# Side-chain swaps in a nanobody against a DUF523 domain-containing protein

The target, a DUF523 domain-containing protein: MNQPGKKLVAVSHCVLNQNAVIHGWERASGAFPFAIELLKQGIAIIQLPCPEFITLGAARPPMTYEEYAQIPNYRKSCQELLQPILQQIQAYQEEGYDYLGMIGINESPNCSITGQRGVLMEEFFTMCEVCGISSDFFEVPVWYSEEHQENMTELLAQFLERE

The starting nanobody (VHH): QVQLVESGGGLVQAGGSLRLSCAASGRIDDSYVMAWFRRAPGKEREFVAAISWSNGRTYYTDSVKGRFTISRDHAKNTVSLQMNSLRPEDTAVYYCAALGLYGGSDDGELSWGQGTRVTVSA

Structure prediction before any mutation:
Amino acid sequence: MNQPGKKLVAVSHCVLNQNAVIHGWERASGAFPFAIELLKQGIAIIQLPCPEFITLGAARPPMTYEEYAQIPNYRKSCQELLQPILQQIQAYQEEGYDYLGMIGINESPNCSITGQRGVLMEEFFTMCEVCGISSDFFEVPVWYSEEHQENMTELLAQFLERE
Amino acid sequence: QVQLVESGGGLVQAGGSLRLSCAASGRIDDSYVMAWFRRAPGKEREFVAAISWSNGRTYYTDSVKGRFTISRDHAKNTVSLQMNSLRPEDTAVYYCAALGLYGGSDDGELSWGQGTRVTVSA
């Protein structure tokens, strides 16, 4: 009998789609390899839209946190993109599902969580706090790629097994 | 988009009380959550308290539980923060926030006030 695992994470868009990053900055051919491990463990994934791609397109130049923050109405656009994401997470929590946290991208101008938090992540975590949603997170290290996975499996396991 | 204006900040001695108010203009419906955040000098903004507009359910950060009370007034379209047993560590600029999650509005969903300063002296 198939029963739902009732566990889920939210992920930055490029965790599942490296085609969306800046040309030449791809770190995997499609999804990051660790995403397969999430799926094998029965952990469902809610993928965030990519505000960089939506605003500026596939051929966009690299831009800094400050440059994104100064785009007119950019934070409002981020909030609009995040609204259905937050609706889903809140609905799952109301039914007792286990929202494990957000998986971001270290040093990304939009998706970094530690250090200079990215613009999208600033909006996401603020909205989470207002809605009583957990601020737990995992952050993909800058060294991680399809070719350089090192101890990523151990780091991810520590995040997934915390209580 | 909802417009928010805070008031009630000021200087108060440790152990004292202060009541902040946030007046909302524009549409607030049952899908909204209203919140207070604060930013101390040299620190990042932190969550303080939130209240569901419709059912009054509240959330508090641990450091203020038992001392602060958030409330709303549908008739005046306001949210308030009663702050008791104030400590010097509560010194910050306090911001009101509003989030409409299920209202179906195309307005920006997270709105902020300009802030009101609270200073707690020893």

The site was largely helical. On one stretch, target Thr126, Met127, Glu129 and Val130 formed a packing surface for binder Val33 and Ala35 in CDR1, Leu99 and Leu110 in CDR3, and framework residues Phe37, Phe47 and Trp112. On another, target Gln79, Gln83, Gln87 and Gln90 formed hydrogen bonds with CDR3, mostly through the loop's backbone. Residues are numbered sequentially along each chain, not by an antibody scheme.

All structures, and every judgment of a swap's effect on binding, came from computation rather than measurement. Each variant was made from the running best and compared with it.

## p.Asp107Arg

Binder Asp107 in CDR3 only grazed target Lys76 and Glu80. Swapping it for arginine was predicted to weaken binding greatly, and the variant could not be placed reliably on the target. A long, positive side chain near Lys76 may have been unfavorable, or the aspartate may have helped shape the loop.

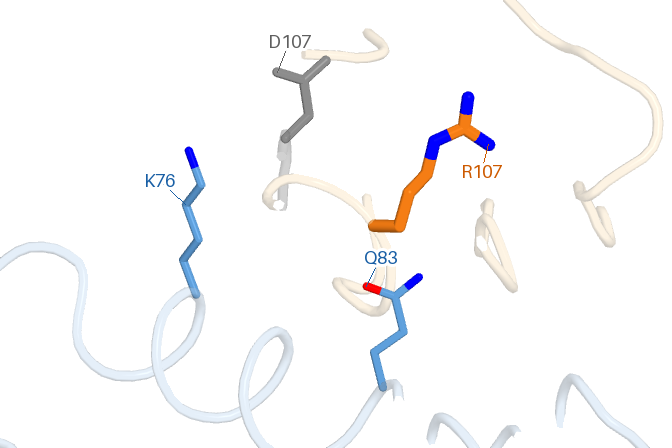
Close-up of p.Asp107Arg laid onto the earlier pose, with the old side chain gray, the new one orange, and target Lys76 and Gln83 blue. Dashes in these pictures mark polar contacts in a single prediction; a bond that most other predictions lack is treated as absent in the text.

## p.Leu110Gly

Binder Leu110 in CDR3 rested against target Thr126, while its backbone hydrogen-bonded to Gln79. With glycine there, the modelled interface deteriorated sharply, leaving no dependable pose. Glycine can still form backbone bonds, so the likelier costs were lost nonpolar packing and a floppier loop.

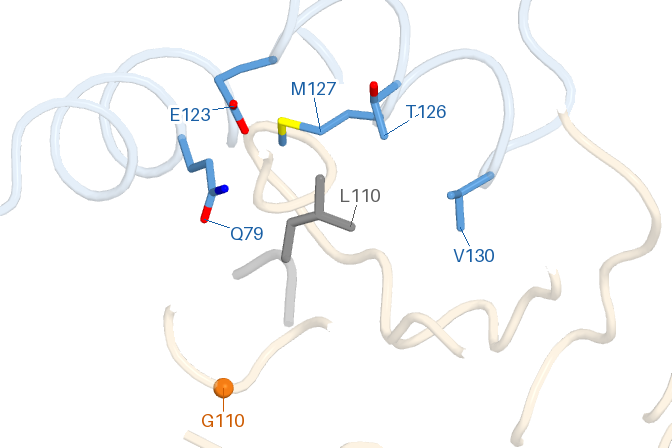
The p.Leu110Gly swap overlaid on the earlier pose, near target Gln79, Thr126 and Met127.

## p.Leu101Met

Binder Leu101 in CDR3 lay against target Gln83 and Gln87 and hydrogen-bonded to both through its backbone. Methionine was predicted to be harmless but no real help, so the start remained the running best. Met101 kept the backbone bonds and touched target Leu86, Gln87 and Cys131. Elsewhere, binder Tyr59 met target Gly132, and binder Tyr102 lost its packing with Gln87. One flexible, nonpolar side chain apparently stood in for another.

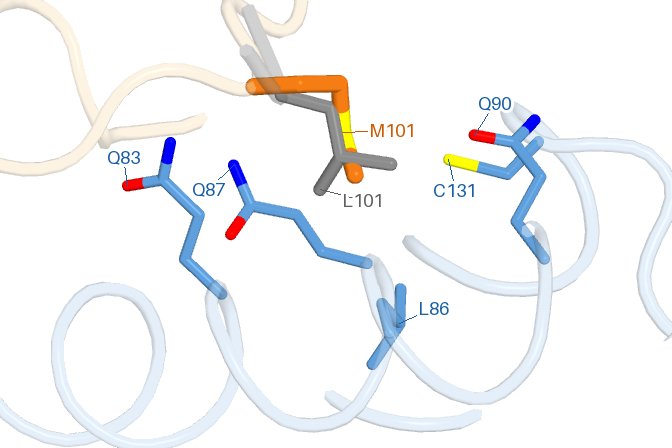
The p.Leu101Met swap among target Gln83, Leu86, Gln87 and Cys131.

## p.Gly108Gln

Binder Gly108 in CDR3 had only marginal contact with target Gln79. The glutamine variant was expected to be a much weaker binder, and its position on the target was uncertain. So faint a contact did not explain the result. Glycine permits turns that other residues strain to make, and the loop may have needed that freedom.

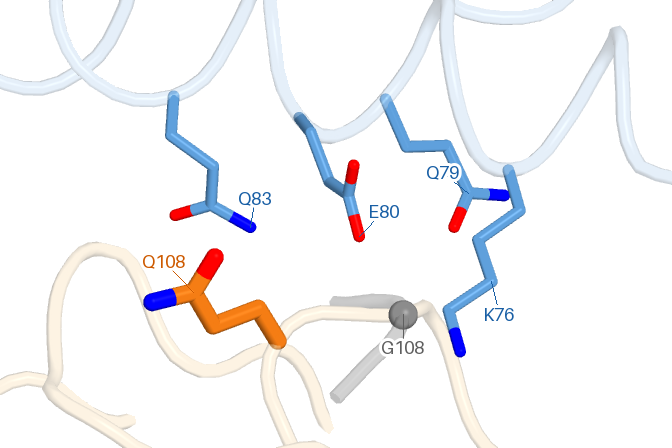
The p.Gly108Gln swap beside target Lys76, Gln79, Glu80 and Gln83.

## p.Leu99Trp

Binder Leu99 in CDR3 nestled against the nonpolar side chains of target Met127 and Val130. Tryptophan was predicted to be very harmful. No convincing complex emerged, which suggested that hydrophobicity alone was not enough: a broad, rigid ring probably did not fit the space that leucine filled.

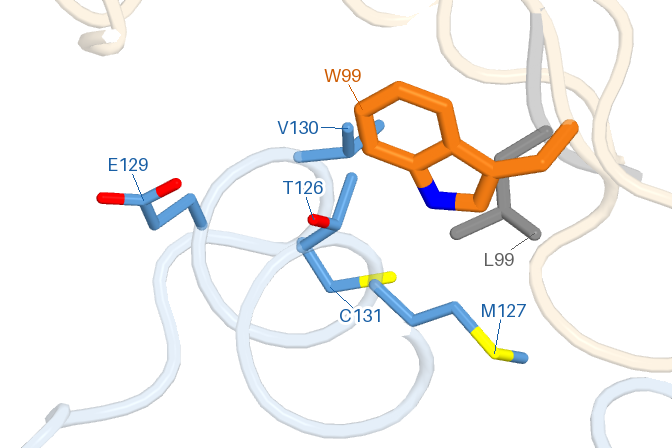
The p.Leu99Trp swap superimposed on the earlier pose, by target Met127, Val130 and Cys131.

## p.Leu110Asp

This swap put aspartate in place of binder Leu110, the neighbor of target Gln79 and Thr126. Predicted binding fell steeply, and no trustworthy pose was found. Like glycine, aspartate removed leucine's nonpolar surface, the probable common cause. It also brought a charge that would be costly to shield from water.

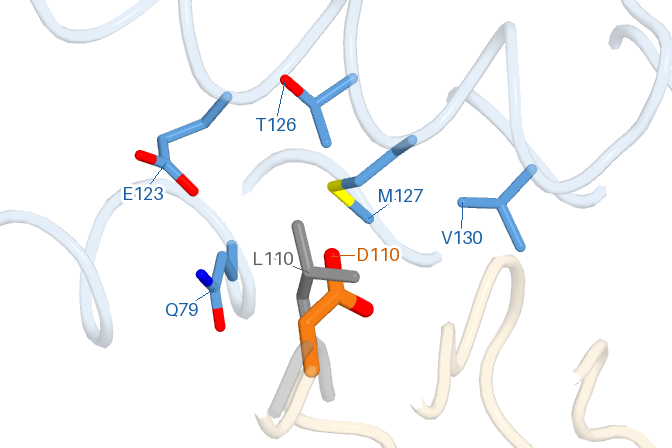
The p.Leu110Asp swap laid onto the earlier pose, with target Gln79, Glu123, Thr126 and Met127.

## p.Gly100Asn

Binder Gly100 in CDR3 just brushed target Gln83. With asparagine, the modelled interface improved greatly, and this variant became the running best. Asn100 itself still hardly reached Gln83, while binder Tyr59 gained contact with target Gly132. That contact had also appeared with p.Leu101Met, to no benefit, so the contacts did not explain the gain. Asparagine may have steadied the loop between Leu99 and Leu101.

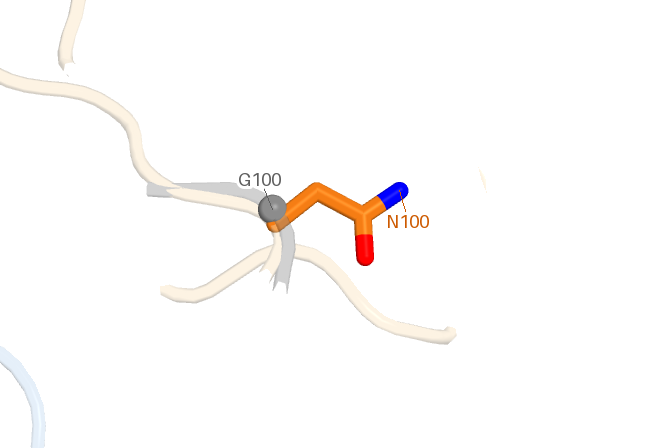
The p.Gly100Asn swap, with no target residue close enough to be drawn.

## p.Ser52Arg

Binder Ser52 in CDR2 had no consistent contact with the target. Arginine there was predicted to weaken binding severely. Yet Arg52 formed a hydrogen bond to target Gln90 and a salt bridge with Glu94. The backbone of binder Asn100 also bonded to target Gln83, and binder Glu109 touched Gln79. These gains did not account for the outcome. Exposed polar pairs compete with water, and perhaps repaid too little of the cost of fitting in an arginine.

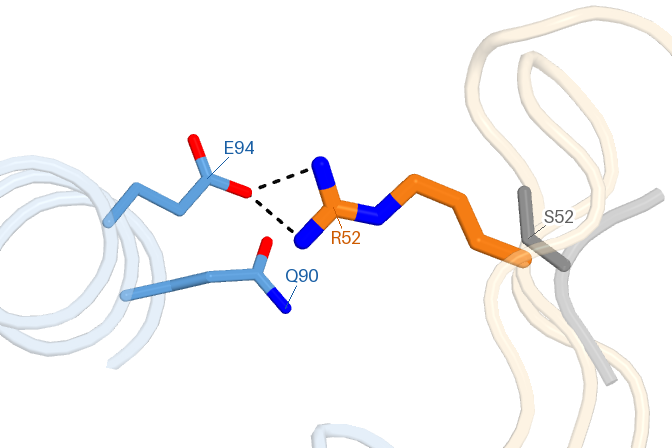
The p.Ser52Arg swap with target Gln90 and Glu94.

## p.Tyr102Ala

Binder Tyr102 in CDR3 leaned on target Gln87 and hydrogen-bonded to Gln90. Trimming it to alanine gave what was expected to be a far weaker binder, with no reliable placement on the target. Alanine lacked both the ring and its hydroxyl, so this variant alone could not show which mattered.

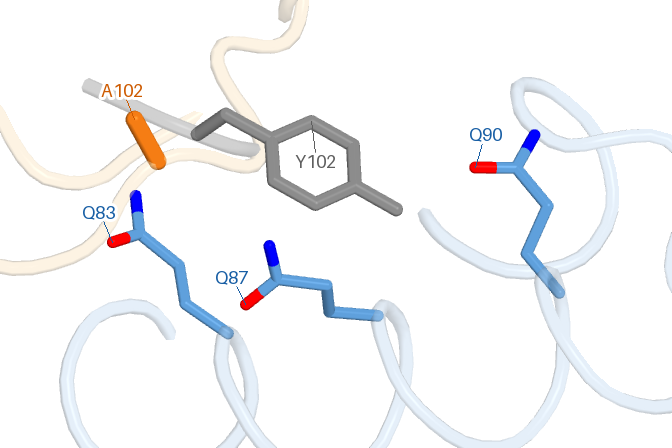
The p.Tyr102Ala swap near target Gln83, Gln87 and Gln90.

## p.Val33Asn

Binder Val33 in CDR1 sat against target Val130. Asparagine was predicted to be helpful, and it joined Asn100 in the running best. Asn33 kept that contact, reached target Cys131 and hydrogen-bonded to the backbone of Val130. Its amide probably satisfied a backbone group that valine's side chain could not, while adding little bulk. Elsewhere, binder Leu99 gained contact with Cys131, binder Glu109 came near the like charge of target Glu80, and binder Tyr102 lost its bond to Gln90.

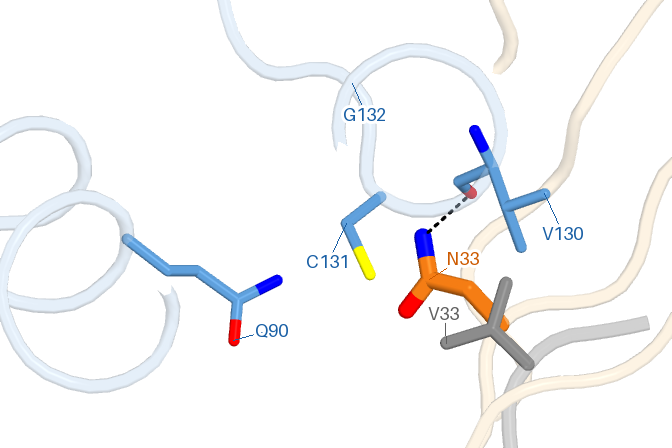
The p.Val33Asn swap beside target Val130, Cys131 and Gly132.

## p.Glu109Gln

Binder Glu109 in CDR3 touched target Lys76 and lay close to the negative Glu80. Glutamine left predicted binding about the same and was not carried forward. Gln109 contacted Lys76 and Gln79, and the backbone of binder Gly103 bonded to target Gln83. Removing the charge may have eased repulsion from Glu80 while giving up a similar attraction to Lys76.

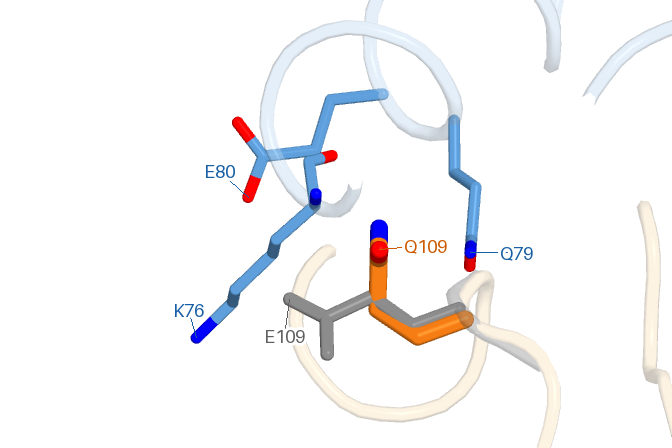
The p.Glu109Gln swap among target Lys76, Gln79 and Glu80.

## p.Tyr102His

In the running best, binder Tyr102 rested on target Gln87. A swap to histidine was predicted to be neutral, and tyrosine stayed. His102 preserved the Gln87 contact. Read alongside the alanine result, this suggested that the position needed a flat ring more than it needed tyrosine's hydroxyl.

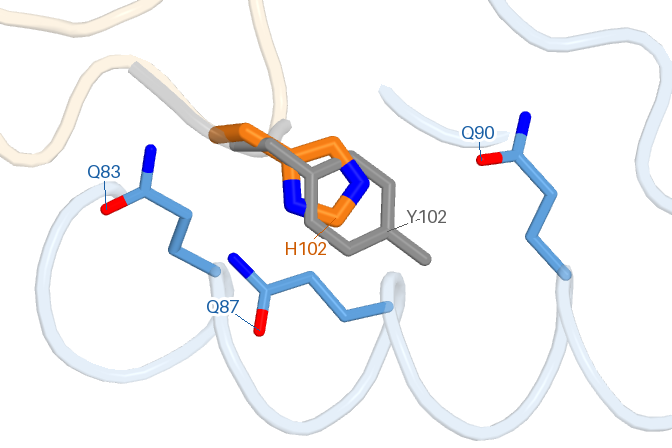
The p.Tyr102His swap with target Gln83, Gln87 and Gln90.

## p.Leu101Tyr

Binder Leu101 now fitted against target Leu86, Gln87 and Cys131, with its backbone bonded to Gln83 and Gln87. The modelled interface deteriorated when tyrosine replaced it. Tyr101 touched Gln90 and Cys131 and kept the bond to Gln87, but lost the Gln83 bond and the Leu86 contact. Binder Tyr59 gained contact with Cys131 as binder Asn33 and Leu99 lost it, and binder Phe37 parted from target Glu129. Unlike pliable methionine, the ring seemed to disturb the surrounding fit.

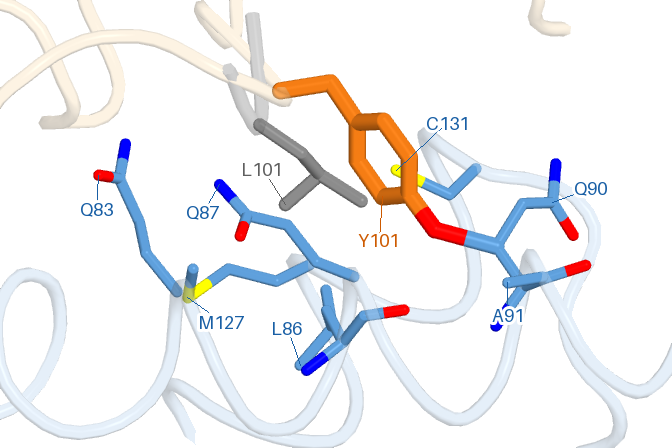
The p.Leu101Tyr swap among target Gln83, Leu86, Gln87, Gln90 and Cys131.

## p.Leu99Trp with Asn33 and Asn100

Tryptophan again replaced binder Leu99, which by now contacted target Met127 and Cys131. The swap was predicted to weaken binding drastically, and once more no credible pose resulted. The asparagines had apparently made no extra room for the large ring.

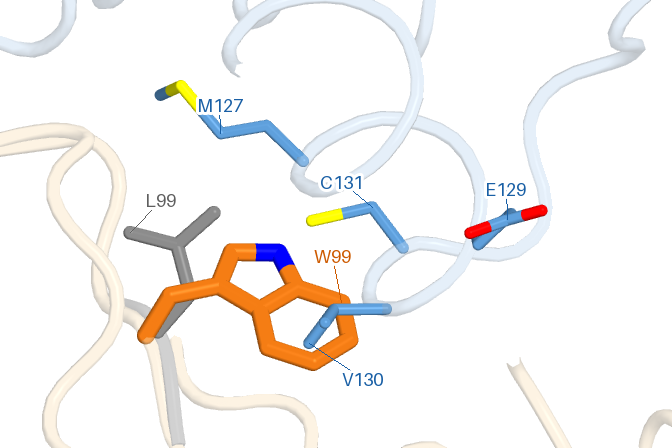
The p.Leu99Trp swap overlaid on the earlier pose, near target Met127, Glu129, Val130 and Cys131.

## p.Leu99Asp

The same binder leucine, lying against target Met127 and Cys131, was swapped for aspartate. This variant was expected to be a much weaker binder. Asp99 touched Val130 and Cys131 but no longer reached Met127. A short, charged group probably suited this greasy patch poorly, so both size and chemistry appeared to matter here.

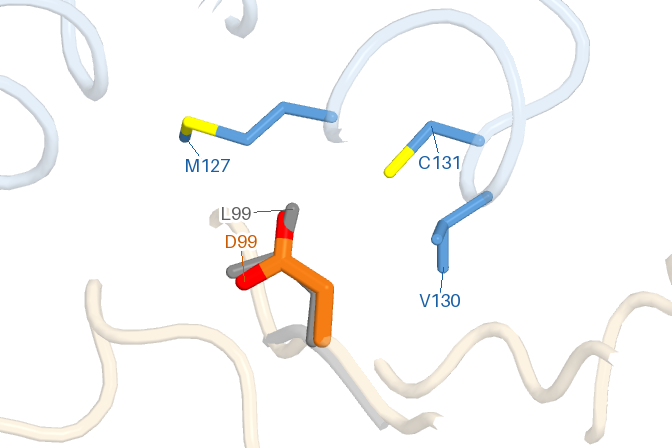
The p.Leu99Asp swap beside target Met127, Val130 and Cys131.

## p.Asn33Trp

Binder Asn33 contacted target Val130 and Cys131 and hydrogen-bonded to the Val130 backbone. Tryptophan was predicted to be harmful, so asparagine stayed. Trp33 touched the same residues without making the hydrogen bond. Valine had lacked it too, which supported the inference that this bond gave asparagine its advantage.

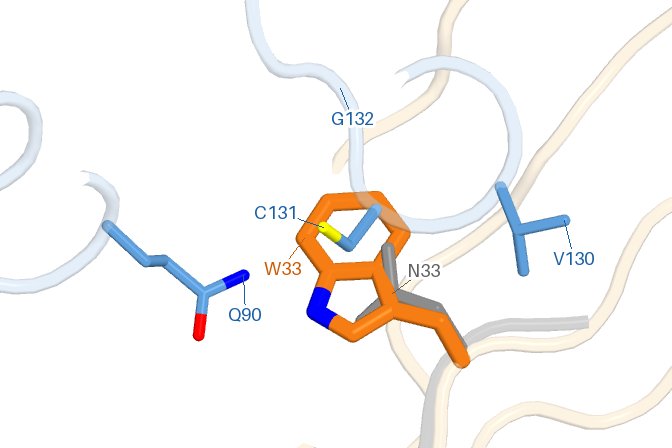
The p.Asn33Trp swap near target Val130, Cys131 and Gly132.

## The final design

The overall best carried p.Val33Asn and p.Gly100Asn. It was expected to be a far stronger binder than the start, and its interface was predicted with confidence.

Final sequence: QVQLVESGGGLVQAGGSLRLSCAASGRIDDSYNMAWFRRAPGKEREFVAAISWSNGRTYYTDSVKGRFTISRDHAKNTVSLQMNSLRPEDTAVYYCAALNLYGGSDDGELSWGQGTRVTVSA

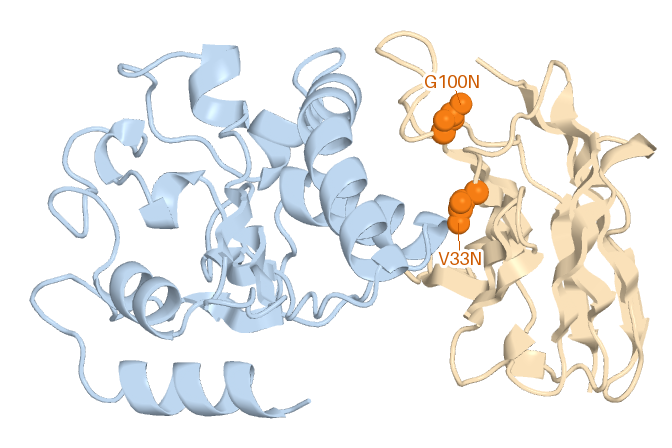
The whole final complex, with the target pale blue, the binder pale orange, and the side chains from p.Val33Asn and p.Gly100Asn as orange spheres.

## What this target wants from a binder

The predictions favored close, moderately sized packing on the target surface formed by Thr126, Met127, Val130 and Cys131. Leucine was preferred at binder positions 99 and 110, and leucine or methionine at 101. Framework residues Phe37, Phe47 and Trp112 also lay against this helix, though they were never varied.

The favored polar contacts mostly involved a backbone. CDR3 presented its own to target Gln79, Gln83 and Gln87, while asparagine at binder position 33 bonded to that of target Val130. Within CDR3, the predictions also favored a tyrosine or histidine ring at 102, along with Asn100, Asp107 and Gly108, which may have supported the loop's shape. Position 109 accepted glutamate or glutamine.

The predictions argued against large aromatics at binder positions 33, 99 and 101, aspartate at 99 or 110, arginine at 52 or 107, glutamine at 108, and stripping the side chain from 102 or 110. Extra contacts did not guarantee stronger predicted binding, and residues that scarcely met the target were not necessarily free to change.